A minibinder against a Streptomyces cysteine hydrolase

Our target is a cysteine hydrolase from an unclassified Streptomyces, with this sequence: MTHPVEALIVVDVQSAFVVGDGAVPEADRLVERTTDLIARARTGGALVVHLQNDGQPGADDEPHTPGWELHHPVEPGPTEVVIRKPRDDGFDGTTLGGVLAGVETLAVCGVMSEMCVQATARTALARGYRVVLPYDAHATQNVPAAPGISEEIPAATVSRVAAWALGSDADTTTHSADVTFTAPGRA

Our starting binder, 68 residues long, is this: EELTEEQIEELFLKYVEENNIDVLKFENGEPEPEYQFKNGKVNVLFVDKDLKRHAVLFYPDKTHKELK

This is the structural model for those sequences.
């Protein structure tokens, strides 16, 4: 029996990464699964946190450009918040730890599996949260071939390894449809 | 005219004082209010010591609305 999730962390689901030529290969699936997770988190009274990455000048996710905008509509309120972040780890230099006060179990979804998603999940584990990383609700880019190092690595393989690398303490094999939600900080 | 960061901090502190809200704070500086600036308005999200979550929207004229 998995614990109900008290907070959903939606990592960097921004137009640059899910729409158009720069989108991750699995963008359609990712958007569908994160839409469902967000809706069910809201209904269940869980905290919904949208992390928004501030890219460098000239990056596809440079602040205040079309690519930087969150893809999902945000419903502002006491249990739904946007947190801008300057680094991969969503906890680093942000208010995320404070926003999660009283949370024991959280889920992480979004992009990129091996970067911001993994960094955030790993810090959550180190801070003692129960972490659910639904296997179908994170995605990434293909890793380009590098001469003398590797051929191109498919995005799905990268996502699998990123989740696997979190170790046995994280739930990385639950399907997003099987995640259940509850309000934070209540028995 | 848009509120400055200093003006928002002042409004937030006044709000919590006037409403007798004990904002949750750890010795390491966490948690602290999250400020979301958009279209000249600022949504301030914070947690109190009873773990109740608050969201207060401040307008450029320094009025506010509590979000539900």
């Amino acid at each position: 029996m998995t614990h109900p999730v008290e907070a959903l962390i939606v990592v960097d689901v921004q137009s640059a990464f899910v729409v158009g030529d720069g989108a991750v290969p699995e963008a359609d699936r990712l958007v569908e699964r994160t839409t469902d997770l967000i809706a069910r988190a809201r209904t269940g009274g869980a905290l919904v946190v949208h992390l928004q990455n501030d890219g460098q000048p000239g990056a596809d996710d440079e602040p205040h450009t079309p690519g930087w905008e969150l893809h999902h509509p945000v419903e502002p309120g006491p249990t739904e918040v946007v947190i801008r972040k300057p680094r991969d780890d969503g906890f680093d230099g942000t208010t995320l730890g404070g926003v999660l006060a009283g949370v024991e179990t959280l889920a992480v979804c979004g992009v990129m599996s091996e970067m911001c998603v993994q960094a955030t999940a790993r810090t959550a584990l180190a801070r003692g949260y129960r972490v659910v990383l639904p296997y179908d609700a994170h995605a990434t880019q293909n890793v380009p071939a590098a001469p003398g190092i590797s051929e191109e690595i498919p995005a799905a393989t990268v996502s699998r390894v990123a989740a696997w690398a979190l170790g046995s303490d994280a739930d990385t094999t639950t399907h997003s449809a099987d995640v259940t939600f509850t309000a934070p900080g209540r028995a | 005219e848009e509120l400055t960061e200093e003006q928002i901090e002042e409004l937030f502190l006044k709000y919590v004082e006037e409403n007798n809200i004990d904002v949750l704070k750890f010795e390491n500086g966490e948690p602290e209010p999250e400020y979301q600036f958009k279209n000249g308005k600022v949504n301030v999200l914070f947690v109190d010591k009873d773990l109740k979550r608050h969201a207060v929207l401040f307008y450029p004229d320094k009025t506010h609305k509590e979000l539900k």

The site takes in the target's loop at Pro76, Gly77 and Pro78, a strand carrying Val81, Val82 and Ile83, and a largely helical stretch from Thr95 to Ala101. The binder faces this mostly nonpolar surface with three strands and their neighboring loops. Every structure and outcome here is computed, not measured. Each variant is made from the best design so far, which we call the template, and compared with it.

We check A55E in silico, and it looks like a large downgrade. The binder's Ala55, on its third strand, rests against the target's Gly77 and Pro78. With glutamate there, the binder has no reliably predicted placement. A long, charged side chain probably cannot fit where a methyl group meets the loop so closely.

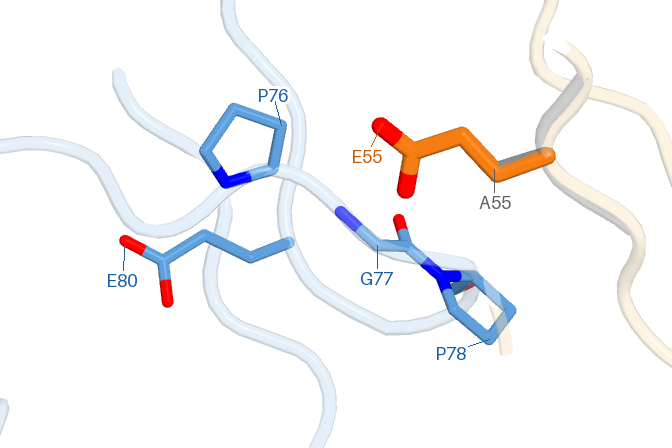
A55E is laid onto the template's pose, with the old side chain in gray, the new one in orange, and the target's Pro76, Gly77, Pro78 and Glu80 in blue. The close-ups each come from a single predicted structure, whose polar contacts are dashed; the text follows the consensus of the predictions, so the two can differ.

Adding N43T to the binder is predicted to make binding tighter. Asn43, on the binder's second strand, only grazes the target's Pro76, and threonine makes no lasting contact. Elsewhere, the binder's Phe26 gains the target's Gly98 and its Gln36 gains the target's Val81, while its Leu67 leaves Pro76. Threonine favors strands, so it may help indirectly by steadying the sheet. N43T joins the template.

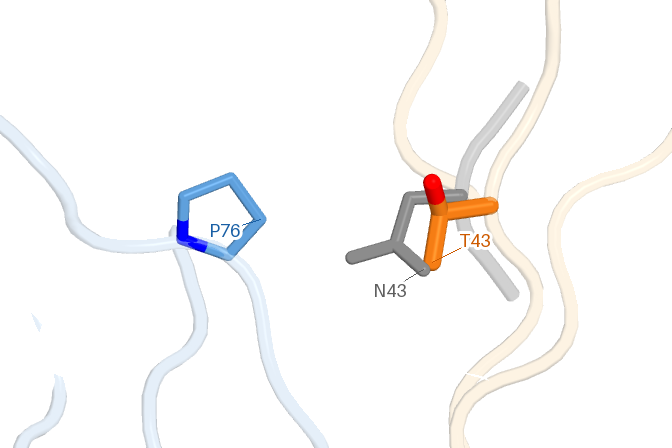
N43T is shown beside the target's Pro76.

Carrying E34D, Q36L and L45F, the binder forms a modelled interaction stronger than the template's. On its first strand, Asp34 keeps the hydrogen bond to the target's Thr95 and lies against Ile83 and Thr95 instead of Val81. The binder's Leu36 keeps the target's Val82 and trades Val81 for Pro76, while Phe45, on the second strand, keeps Val81 and trades Pro78 for Pro76. More nonpolar cover around that proline may help, although this variant cannot divide the credit. All three edits go forward.

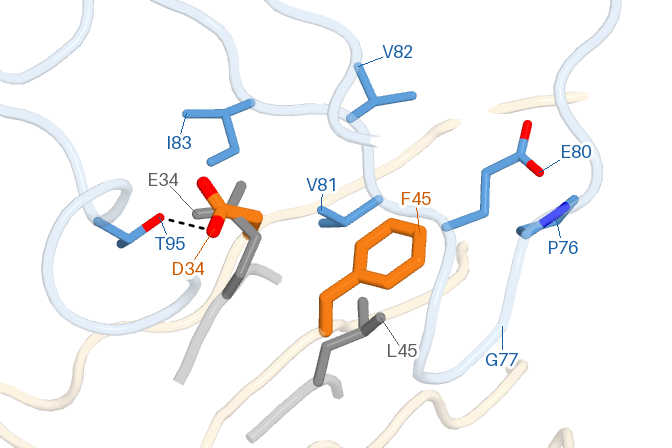
E34D and L45F are shown with the target's Pro76, Val81, Val82, Ile83 and Thr95.

Checked computationally, E32D looks like a downgrade. The binder's loop residue Glu32 brushes the target's Thr95 and Gly98. Aspartate sits more firmly on Thr95, but the binder's Leu24 loses the target's Gly98, and its Asp34 loses the target's Ile83. One closer contact seems to come at the expense of others, and we keep Glu32.

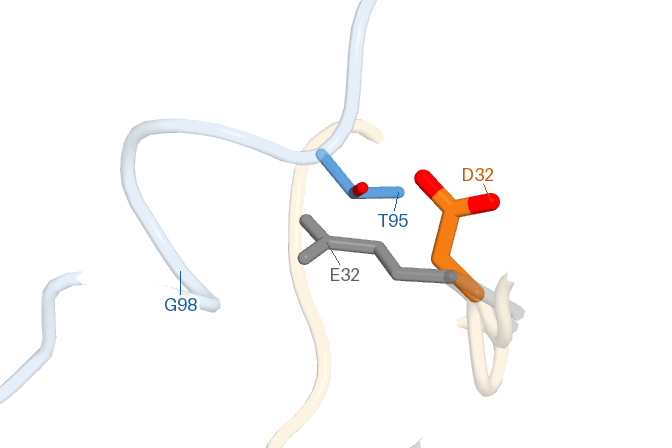
E32D is shown near the target's Thr95 and Gly98.

Adding D50Y, L67M and K68L is expected to make binding much weaker. All three lie in binder loops. Position 50 has no stable target contact before or after, and position 68 stays at the fringe. Leu67 covers the target's Pro76 and Gly77, whereas methionine keeps only Pro76, which the binder's Thr43 now also meets. These small shifts do not explain so large a drop.

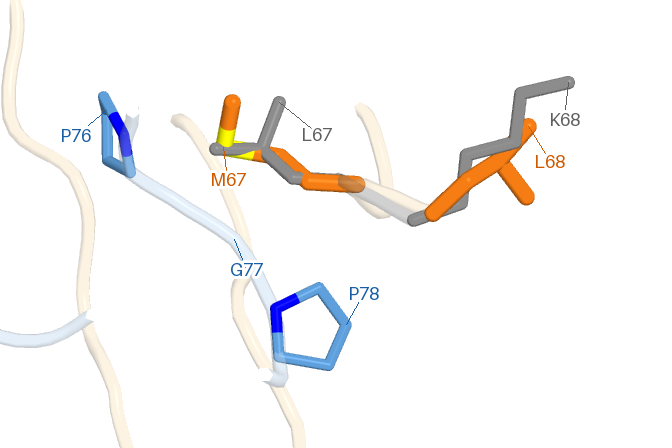
L67M and K68L are shown along the target's Pro76, Gly77 and Pro78.

With R53D, the binder's predicted interaction is far weaker than the template's. Arg53 reaches from the binder's third strand to lie against the target's Leu47 and Pro78, and it hydrogen bonds to the backbone of Val99 and Ala101. With aspartate, no dependable binding arrangement emerges. Arginine is long and can donate hydrogen bonds to backbone carbonyls; aspartate offers neither the reach nor the donors, which likely accounts for the loss.

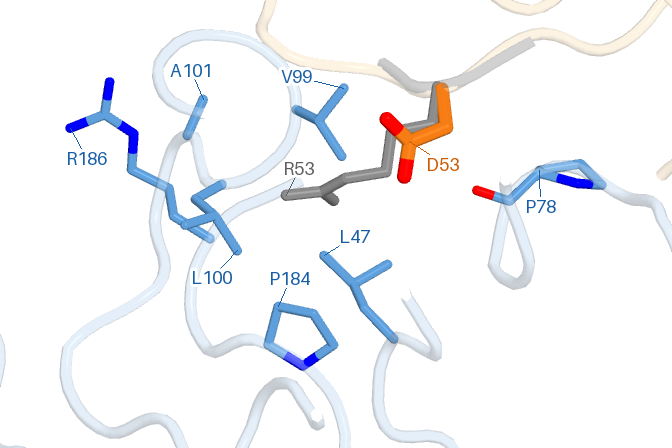
R53D is laid onto the template's pose among the target's Leu47, Pro78, Val99 and Ala101.

We check P33A in silico, and it looks like a large upgrade. Proline and alanine alike only skim the target's Thr95 from the loop just before the binder's first strand. Farther away, the binder's Val47 gains the target's Val99, and its Leu24 loses the target's Gly98. The local contacts do not explain the gain, but releasing proline's backbone constraint may let the sheet settle better. P33A enters the template.

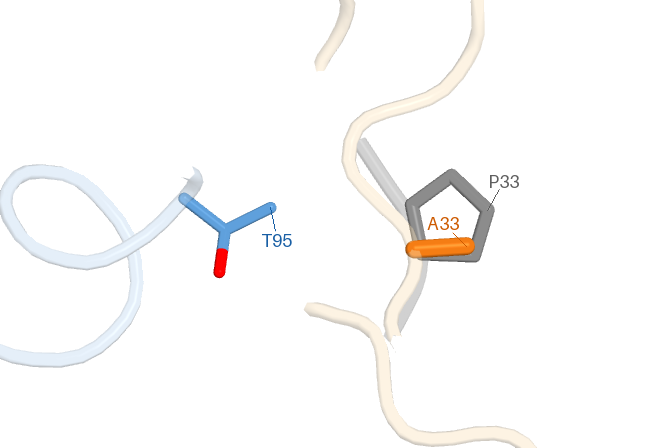
P33A is shown next to the target's Thr95.

Adding L24Y, F26V and E32I is predicted to weaken binding. Among these binder loop residues, Tyr24 lies on the target's Thr95 and Gly98, where leucine only grazed Gly98. Phe26 covered the target's Thr94 and Thr95, but valine shifts to Gly93 and Thr94, and Ile32 hardly reaches the Thr95 that glutamate touched. The binder's Leu51 and Leu67 also lose the target's Ala187 and Gly77, respectively. The losses apparently outweigh the new contacts, so the template stands.

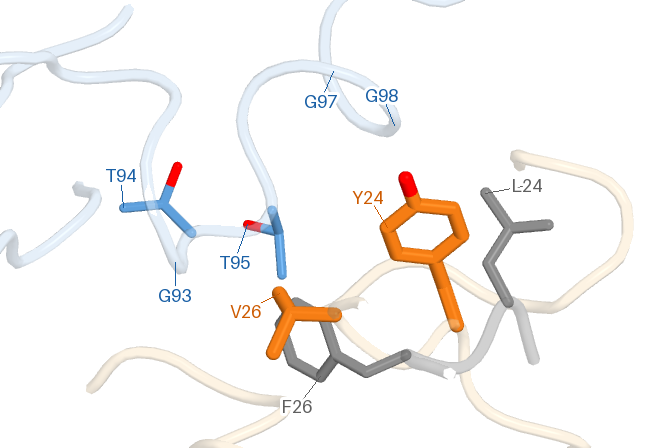
F26V and L24Y are shown with the target's Gly93, Thr94, Thr95 and Gly98.

Carrying F45R, the binder forms a computed interaction far weaker than the template's. Its Phe45 spans the target's Pro76 and Val81. Arginine keeps only Val81, and the binder's Val47 comes off the target's Val99. The likely trouble is a flexible, charged side chain in a nonpolar spot that the ring used to fill.

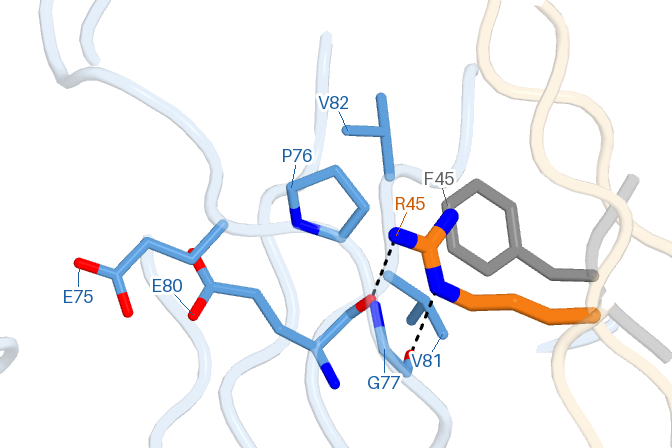
F45R is shown among the target's Glu75, Pro76, Glu80 and Val81.

Checked together in silico, F26L, F45G and R53Y look like a severe downgrade. In the template, Phe26 covers the target's Thr94 and Thr95, Phe45 covers its Pro76 and Val81, and Arg53 bonds to its backbone at Val99 and Ala101. The variant cannot be placed on the target with any certainty. Glycine removes a side chain and tyrosine cannot copy arginine's bonding, but we cannot blame any one edit.

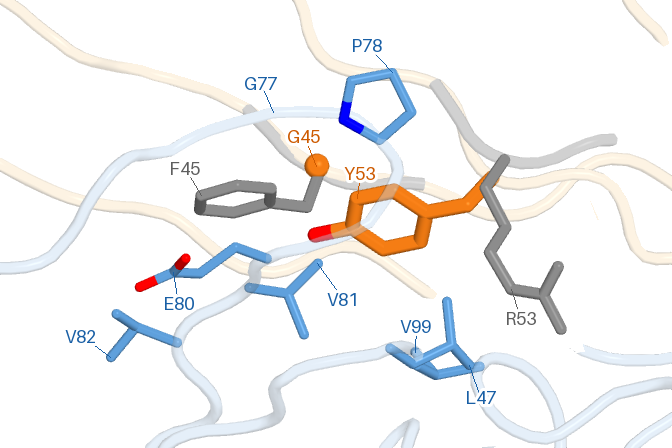
R53Y and F45G are laid onto the template's pose near the target's Leu47, Pro78, Val81 and Val99.

Adding F26H, A55N and K68A is expected to make binding much weaker. The binder's His26 keeps the target's Thr94 but drops Thr95. Its Asn55 exchanges alanine's fit against the target's Gly77 and Pro78 for a hydrogen bond to the Gly77 backbone, and position 68 remains marginal. The binder's Asp34, Leu36 and Val47 lose packing against the target's Thr95, Pro76 and Val99, respectively, while its Glu5 gains a hydrogen bond to the target's His64 and a salt bridge to Arg84. The new polar contacts seem not to repay the lost packing.

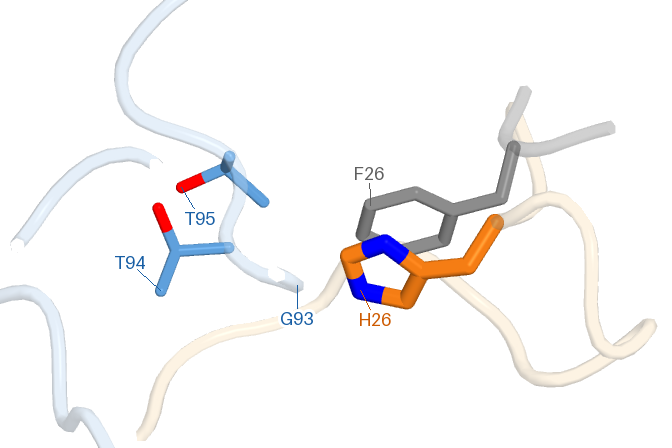
F26H is shown beside the target's Gly93, Thr94 and Thr95.

With K68N, the binder's predicted interaction roughly matches the template's. This is the binder's last residue, and lysine and asparagine both just brush the target's Gly77 and Pro78. The positive charge appears to matter little here, and Lys68 stays.

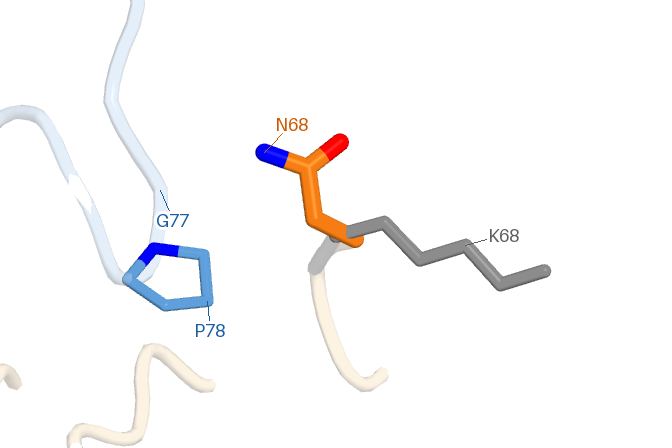
K68N is shown with the target's Gly77 and Pro78.

We check D34E in silico, and it looks like a downgrade. This restores the binder's original glutamate, which, like aspartate, rests on the target's Ile83 and Thr95 and hydrogen bonds to Thr95. It even adds a bond to that residue's backbone, so the contacts alone do not explain the result. Perhaps the longer side chain costs more to hold in place. We now have separate evidence for Asp34, and we keep it.

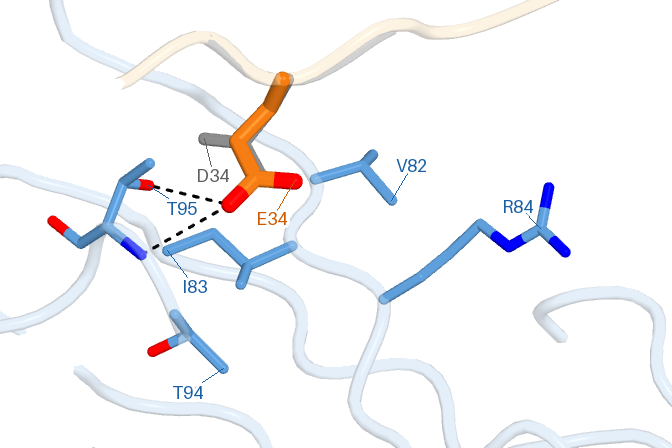
D34E is shown with the target's Ile83, Arg84, Thr94 and Thr95.

Adding A33H, D34Y and L67W is predicted to weaken binding greatly. In the template, Ala33 skims the target's Thr95, Asp34 bonds to it, and Leu67 lies on the target's Pro76 and Gly77. All three replacements are bulkier, and no convincing complex results. Crowding is plausible, though we cannot say at which position.

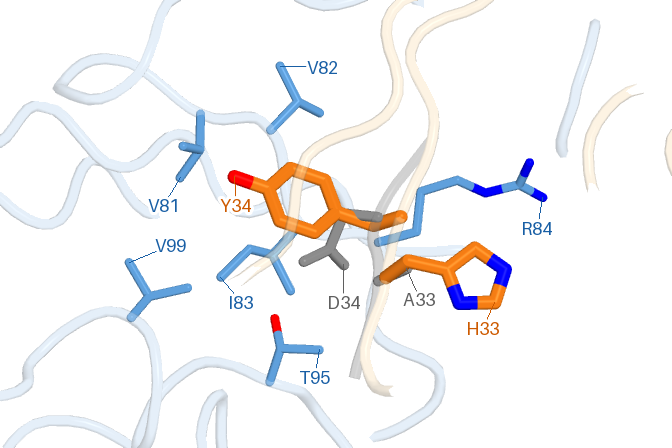
D34Y and A33H are laid onto the template's pose near the target's Val81, Ile83, Thr95 and Val99.

Carrying F45H, the binder forms a modelled interaction about equal to the template's. Histidine keeps the target's Val81, moves from Pro76 to Pro78, and hydrogen bonds to the Pro78 backbone. The binder's Asp34 gains the target's Val81, while its Val47 and Leu51 lose the target's Val99 and Ala187. A smaller ring with a hydrogen bond appears to be an even trade, and Phe45 remains.

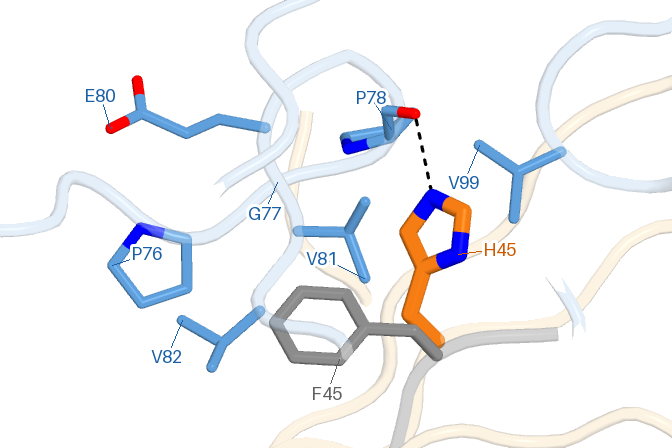
F45H is shown among the target's Pro76, Pro78, Val81 and Val99.

Checked computationally, D34L looks like a large downgrade. The binder's Asp34 touches the target's Ile83 and hydrogen bonds to Thr95; with leucine, the binder's position becomes uncertain. Leucine branches much as aspartate does, but its side chain cannot hydrogen bond, which suggests that the polar link matters.

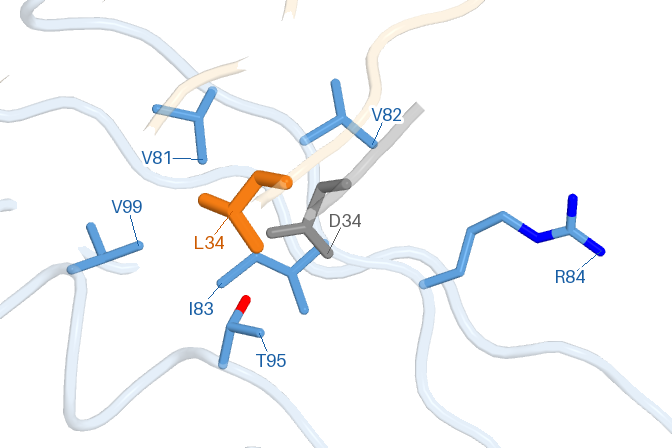
D34L is laid onto the template's pose beside the target's Val81, Ile83 and Thr95.

Adding F45I is expected to make binding weaker. Isoleucine holds the target's Val81 but gives up Pro76, and the binder's Val47, Leu51 and Leu67 lose the target's Val99, Ala187 and Pro76, respectively. Set beside histidine and arginine, this suggests that a flat aromatic ring matters more here than nonpolar character alone.

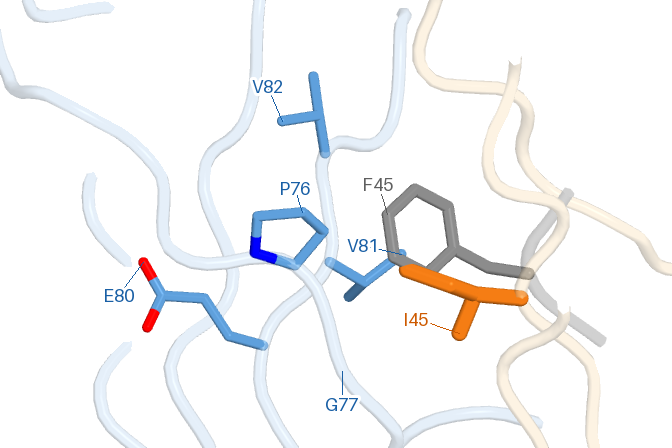
F45I is shown with the target's Pro76, Gly77 and Val81.

With L51F, the binder's predicted interaction is about as strong as the template's. Leucine and phenylalanine both reach from the binder's third strand to the target's Ala101 and Ala187. The larger ring seems to fit without finding anything new, so Leu51 stays.

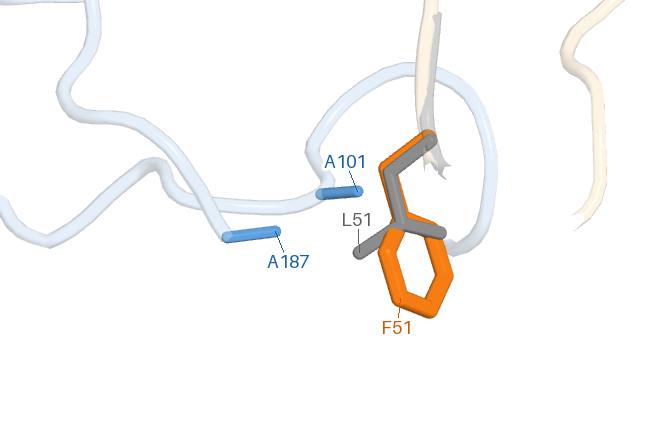
L51F is shown beside the target's Ala101 and Ala187.

The best design overall carries P33A, E34D, Q36L, N43T and L45F. It is predicted to bind far better than the start, and its interface is modelled with confidence. Here is its sequence: EELTEEQIEELFLKYVEENNIDVLKFENGEPEADYLFKNGKVTVFFVDKDLKRHAVLFYPDKTHKELK

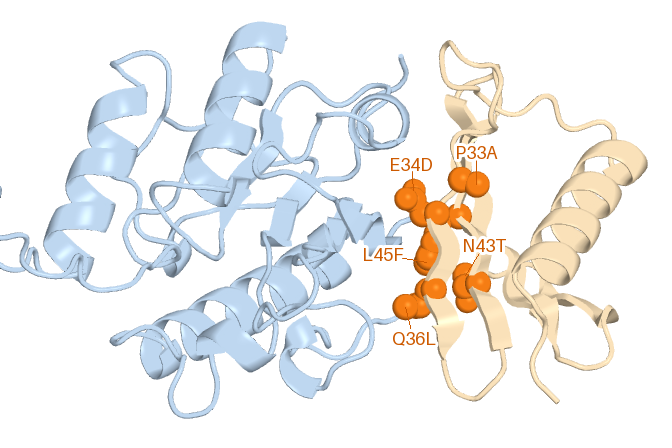
The whole final complex is shown with the target in pale blue, the binder in pale orange, and the side chains that differ from the start as orange spheres.

So what does this target want? The predictions favor an arginine at binder position 53, reaching the target's backbone at Val99 and Ala101, and a short hydrogen-bonding aspartate at 34, facing the target's Thr95. They favor an aromatic ring at 45, phenylalanine or histidine, over the target's Val81, and a small alanine at 55 against its Gly77 and Pro78. Around these, the binder's Phe26, Leu36, Val47, Leu51 and Leu67 supply nonpolar packing, though their separate contributions are less certain. Alanine at 33 and threonine at 43 appear to help indirectly, and glutamate is preferred to aspartate at 32.

The predictions tolerate phenylalanine at binder position 51 and asparagine at 68. They disfavor acidic side chains at 53 and 55, arginine or isoleucine at 45, and a longer or nonpolar side chain at 34. They also caution against giving up close packing for an extra hydrogen bond.